The target is the FMN-dependent NADPH-azoreductase of Staphylococcus saprophyticus: MKGLIIVGSAKVGSHTTALSQYLKGHFEEHDFDVEIFDLAEQPIHQLDVSGASNLSESYKNNLQTLKTKAREADFFVLGSPNYHGSYSGILKNALDHLTMDDFKMKPVGLIGNSGGIVSSEPLSHLRLIVRSLLGIAVPTQIATHDTDFKKLDDGTYYLANEEFQLRARLFVDQIISFVKNSPYEHLK

The starting design is a 66-residue minibinder: SEEDRELVERALSFLSAAAESLTFEQFMAAQKHLFEVVERAIEETGGDFDDEDIDRWADEVVEAHQ

The predicted pose of the binder on its target:
């Protein structure tokens, strides 16, 4: 079973990345092969519907990797910081390169992080995008705040808030349960 | 049929967007419930329903499981 976590932070080593790493560790304890595609580290070029863009080799490779892993994934996690009360433009641009064939009937977990007032609005907005991609956004979601993390000496973060550690475990368990006990197995 | 599968898939996708307030257990039950509603509608109408019907059924199913 393969999973793809797409992190839409504009910053390398973000809080959303740290949460994603915590989730990845718990998925791997259950023998799931989960990868993190961090859009700050592997940027995706602006969608150009004309197809005339002259892309660097790096951009071509990033997009090819994203498309391949999305097609192979049995489930997704979409993560975004709170930018202007919504998901990031970086995340939306990456999703605009993907298709319904990538997401159709696959479970999607939603995670978010805020430096200001914590709000679930970015995740509610993402649910409509997942619907349009024919994905199945699960109701369990995680909305963290910067203060839920602590900084390590190397400048990276870890999820320190024990309540959110418990919620992260429940989030993983529910996605695994959905993937293993899909109510639409006969539709596939 | 292939057309029936597409109608069910669209309905279940609509449910997930409407079901943010449900617990996971309620959501799993709501999915089975909506699947049955849509299958009956296909049998009764031959698939003669639209997205407004699907939205209404999804909302009713969510309310029934809250």
């Amino acid at each position: 079973m393969k999973g793809l976590i797409i992190v839409g932070s504009a910053k390398v080593g973000s809080h959303t990345t740290a949460l994603s790493q915590y989730l990845k560790g718990h998925f791997e304890e259950h023998d799931f092969d989960v990868e993190i595609f961090d859009l700050a580290e592997q940027p995706i070029h602006q969608l150009d519907v004309s197809g005339a863009s002259n892309l660097s080799e790096s951009y071509k490779n990033n997009l090819q990797t994203l498309k391949t892993k999305a097609r192979e994934a049995d489930f997704f996690v979409l993560g975004s910081p709170n930018y202007h009360g919504s998901y990031s433009g970086i995340l939306k641009n990456a999703l605009d390169h993907l298709t319904m064939d990538d997401f159709k009937m696959k479970p999607v977990g939603l995670i978010g992080n805020s430096g200001g007032i914590v709000s679930s609005e970015p995740l509610s907005h993402l649910r409509l995008i997942v619907r349009s991609l024919l994905g199945i956004a699960v109701p369990t979601q995680i909305a963290t705040h910067d203060t839920d993390f602590k900084k390590l000496d190397d400048g990276t973060y870890y999820l320190a808030n024990e309540e959110f550690q418990l919620r992260a475990r429940l989030f993983v368990d529910q996605i695994i349960s959905f993937v293993k006990n899909s109510p639409y197995e006969h539709l596939k | 049929s292939e057309e029936d599968r597409e109608l069910v898939e669209r309905a279940l996708s609509f449910l997930s967007a409407a079901a943010e307030s449900l617990t996971f257990e309620q959501f799993m039950a709501a999915q089975k419930h909506l699947f049955e509603v849509v299958e009956r509608a296909i049998e009764e109408t031959g698939g003669d329903f639209d997205d407004e019907d699907i939205d209404r059924w999804a909302d009713e199913v969510v309310e029934a499981h809250q």

The site combines the target's polar S124, R127 and R131, a largely nonpolar loop from L134 to P139, and a patch including M105, F178, P183, Y184 and L187. The binder meets it mainly with helices 1 and 2. Every structure and every verdict on binding here comes from computation, not measurement. Each mutant is made from and compared with the working design, the best so far, and replacements are kept only where stated.

What happens with E9→L and S13→R in helix 1? E9 rests against target K104 and M105, while S13 touches target L134 and hydrogen-bonds to the backbone of R131.

Result: The pair is predicted to destabilize the complex severely, and no reliable pose emerges. Arginine may be too bulky or too positive beside target R131, but this mutant cannot separate the replacements.

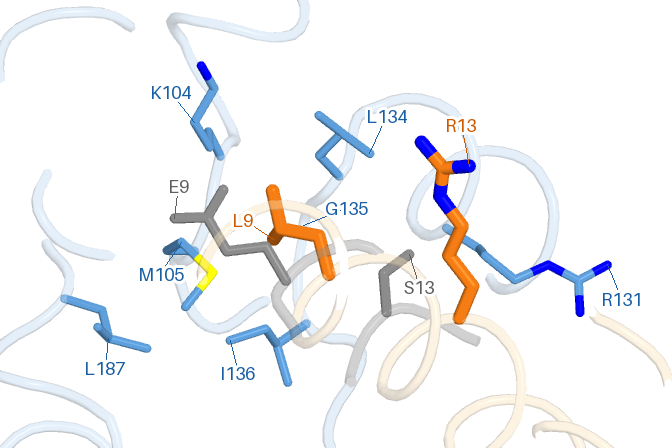
E9→L and S13→R near target K104, M105, R131 and L134, with old side chains gray, new ones orange and target residues blue. Here and below, any dashes link polar atoms that lie close in one sampled model; the text counts only contacts that most of the models share.

How does S16→W in helix 1 fare? The serine lies against target I136 and A137, hydrogen-bonding to the latter's backbone.

Result: Predicted affinity falls steeply, and the binder's placement becomes uncertain. Tryptophan lacks the hydroxyl and probably cannot fit so close to the target's backbone.

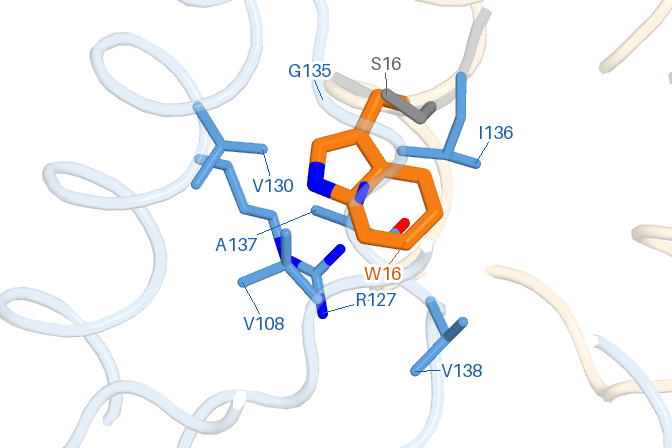
S16→W, laid onto the earlier pose, near target G135, I136 and A137.

What do F27→N and F35→Y do in helix 2? F27 sits on target I136 and P139, whereas F35 has no consistent target partner.

Result: They are predicted to be highly damaging, leaving no trustworthy pose. Lost nonpolar contact at position 27 is a plausible cause, though either replacement could contribute.

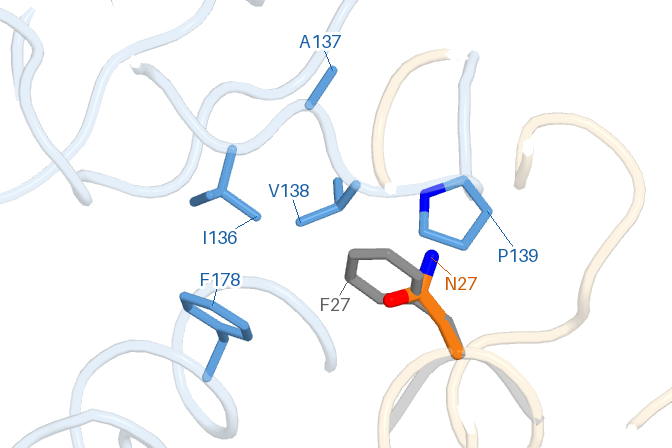
F27→N, laid onto the earlier pose, near target I136, P139 and F178.

What about E20→N with F27→I? E20, in a binder loop, hydrogen-bonds to target S124 and Q141 and forms a salt bridge with R127. Binder F27 covers target I136 and P139.

Result: There is a large fall in predicted affinity, with no dependable model of the complex. The lost charge, the lost ring or both may be responsible.

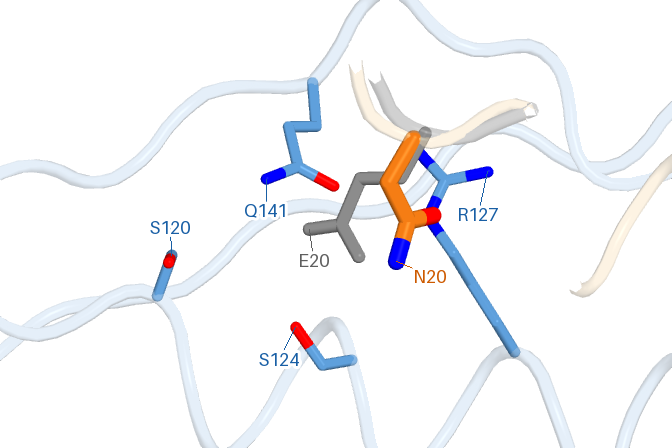
E20→N, laid onto the earlier pose, near target S124, R127 and Q141.

What follows from Q31→E in helix 2? The glutamine leans on target F178 and hydrogen-bonds to Y184.

Result: It is predicted to be tolerated, without gain. E31 only grazes target P183, and several contacts elsewhere disappear, including binder E20's salt bridge. Neither that bridge nor the glutamine's hydrogen bond seems essential.

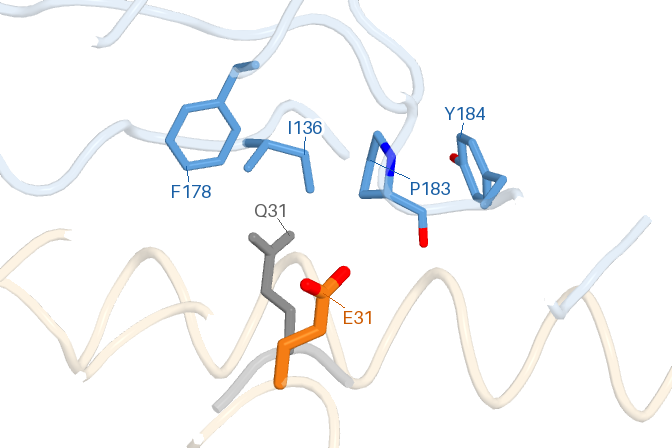
Q31→E near target F178, P183 and Y184.

Does A19→R in helix 1 make a difference? The alanine just brushes target P139.

Result: Predicted affinity stays about level. R19 lies against target R127, bringing like charges together, and other contacts come and go. Added contact may offset the repulsion.

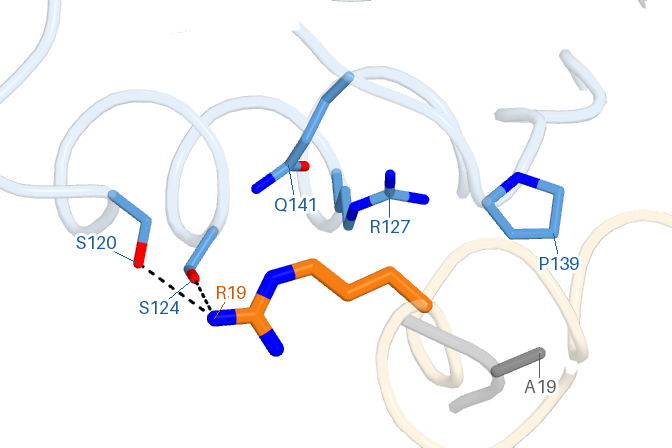
A19→R near target R127 and P139.

How does R5→Y fare, at a helix 1 position with no lasting target contact?

Result: The complex is predicted to be about as stable as before. Y5 reaches target L187, but this apparently peripheral contact brings no clear benefit.

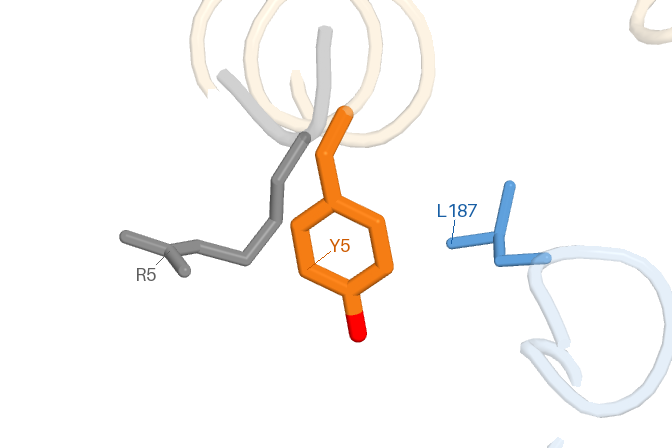
R5→Y near target L187.

What happens with L22→V and F27→M? L22, in the binder's loop, skims target P139, while F27 rests on target I136 and P139.

Result: Predicted affinity falls, and the pose is unresolved. Flexible methionine may be a poor substitute for a flat ring, although the valine could also matter.

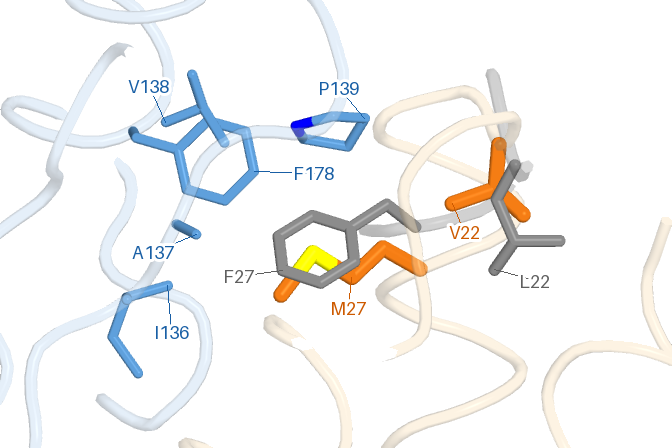
L22→V and F27→M near target I136, P139 and F178.

What does F27→N do alone, replacing the ring that meets target I136 and P139?

Result: It is predicted to destabilize the complex greatly, again without a reliable pose. The earlier loss therefore does not require F35→Y. A small polar amide probably cannot cover this nonpolar surface.

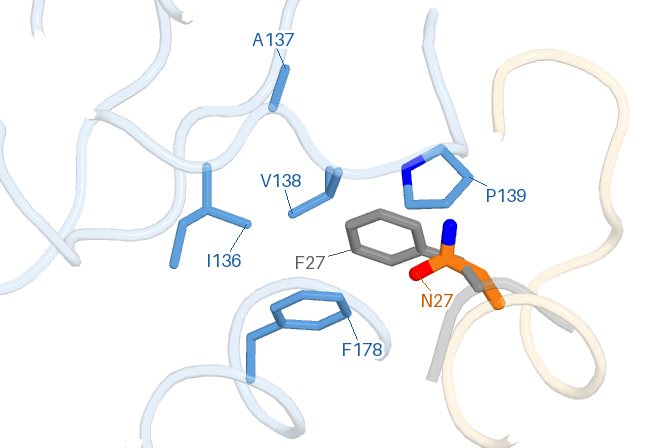
F27→N near target I136, V138 and P139.

And E9→L alone, where the glutamate contacts target K104 and M105?

Result: Leucine is predicted to be tolerated, with little change. It touches target M105 and L187, while binder E6 forms a salt bridge with target K104. This points to S13→R, alone or in combination, as the first mutant's problem.

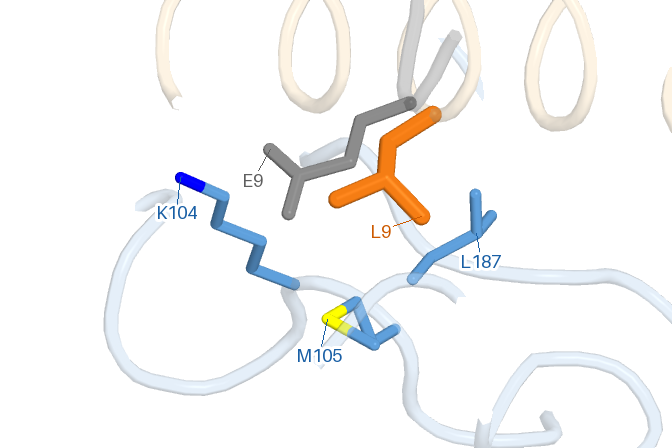
E9→L near target K104, M105 and L187.

What comes of S13→A? The serine touches target L134 and hydrogen-bonds to the backbone of R131.

Result: Predicted affinity rises, and this mutant becomes the working design. A13 nestles against target R131 and L134, and binder A17 gains contact with target R127. A small, close-fitting side chain seems to matter more here than the hydrogen bond.

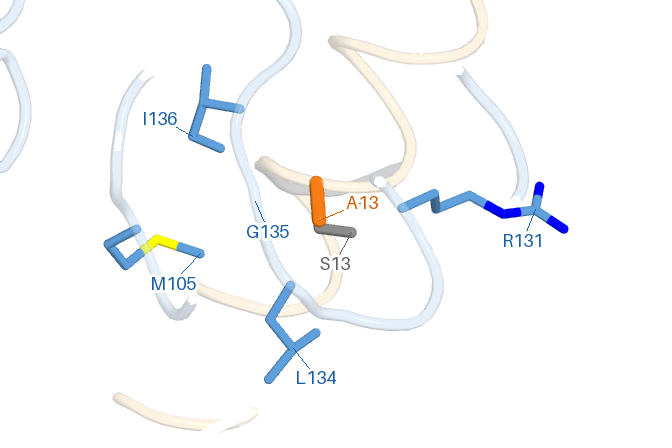
S13→A near target R131 and L134.

How does V8→I in helix 1 fare? The valine lies against target L187.

Result: It is predicted to be advantageous and joins S13→A in the working design. I8 makes only glancing contact with target L187, so the contacts do not explain the gain.

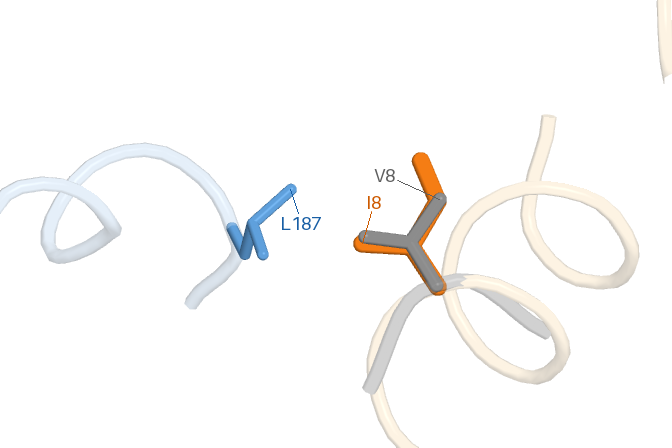
V8→I near target L187.

What about A17→Y in helix 1? The alanine now sits against target R127 and R131.

Result: Predicted affinity falls sharply. Y17 finds no steady partner, and binder A13, S16 and E20 lose interactions with target R131, R127 and S124, respectively. The ring probably lacks room and displaces the helix.

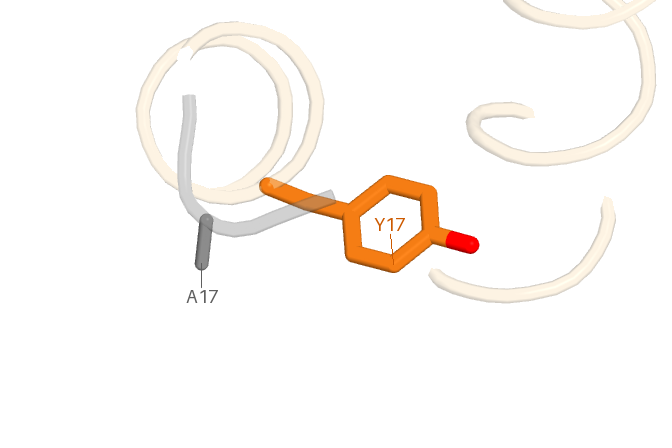
A17→Y, with the old binder laid onto the new pose and no target residue close enough to draw.

What do L12→W and F14→S do in helix 1? L12 contacts target M105 and Y184, and F14 lies along target R131.

Result: Together they are predicted to be damaging. W12 keeps target Y184 but trades M105 for L187, while S14 scarcely reaches target R131. Either the altered fit or the missing phenyl ring could account for this.

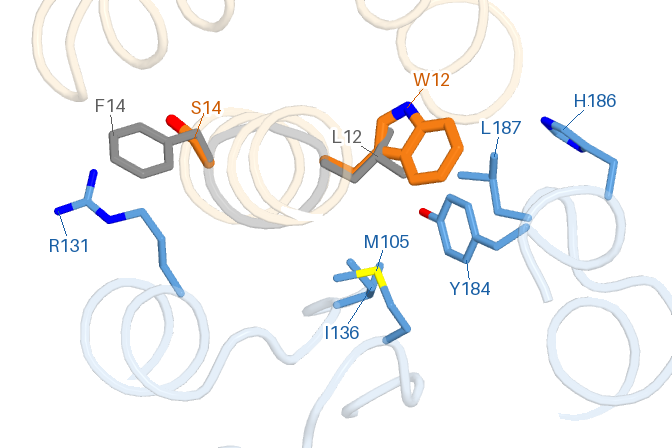
L12→W and F14→S near target M105, R131, Y184 and L187.

What follows from E9→N with M28→K? E9 touches target K104 and M105, and M28, in helix 2, now rests on target F178 and P183.

Result: This mutant is predicted to destabilize the complex. N9 retains target M105 and hydrogen-bonds to the backbone of L134, but K28 hardly meets target F178. A charge may suit that nonpolar patch poorly, though its effect is not isolated.

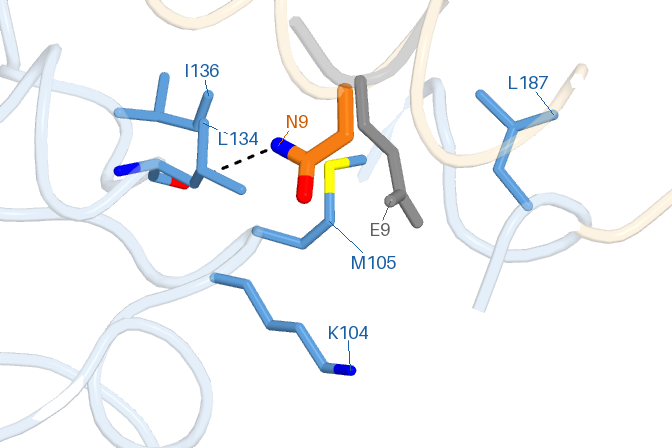
E9→N near target K104, M105 and L134.

What happens with S21→G and Q31→F? S21, in the binder's loop, has no steady target contact, while Q31 lies against target F178 and Y184.

Result: The pair is predicted to stabilize the complex greatly, and both replacements are kept. G21 brushes target P139, and F31 fits among target I136, F178, P183 and Y184. Binder S16 gains a hydrogen bond to the backbone of target G135, while binder E20 loses its bond to target Q141. Filling the nonpolar patch is a likely explanation, but glycine may also help by letting the loop adjust.

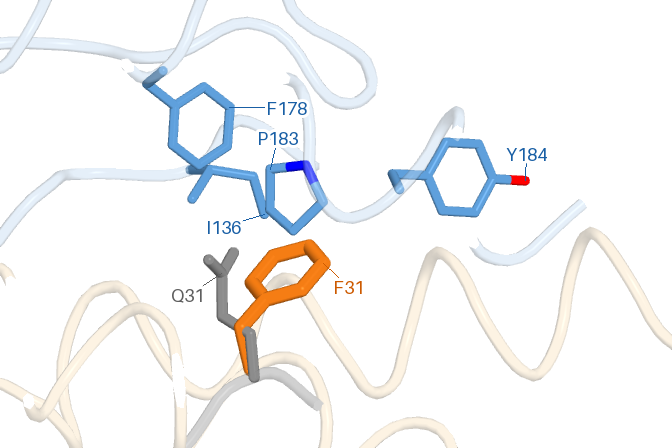
Q31→F near target I136, F178, P183 and Y184.

The best design overall carries V8→I, S13→A, S21→G and Q31→F, and is predicted to bind far better than the start: SEEDRELIERALAFLSAAAEGLTFEQFMAAFKHLFEVVERAIEETGGDFDDEDIDRWADEVVEAHQ

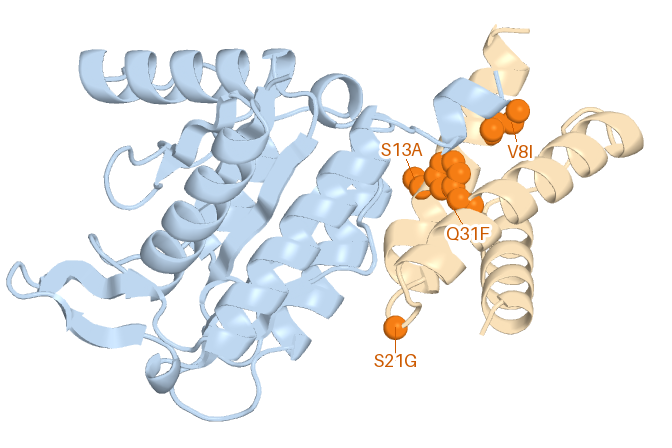
The whole final complex, with the target pale blue, the binder pale orange and side chains that differ from the start as orange spheres.

Against this target, the predictions favor a nonpolar, largely aromatic face on helix 2. Binder F24, F27, M28 and F31 together cover target I136, P139, F178, P183 and Y184. The evidence is most direct for F27, while the gain with F31 comes paired with G21.

On helix 1, they favor small side chains facing the target from R127 to A137: alanine at 13 and 17, and serine at 16 to hydrogen-bond with the target's backbone. Isoleucine is preferred to valine at 8, and positions 5, 9 and 19 allow some variation. Binder L12, F14 and E20 look worth retaining, though they are tested only in paired replacements.

The predictions argue against bulky rings at binder positions 16 and 17 and a small polar residue at 27, and, less certainly, against arginine at 13 and lysine at 28.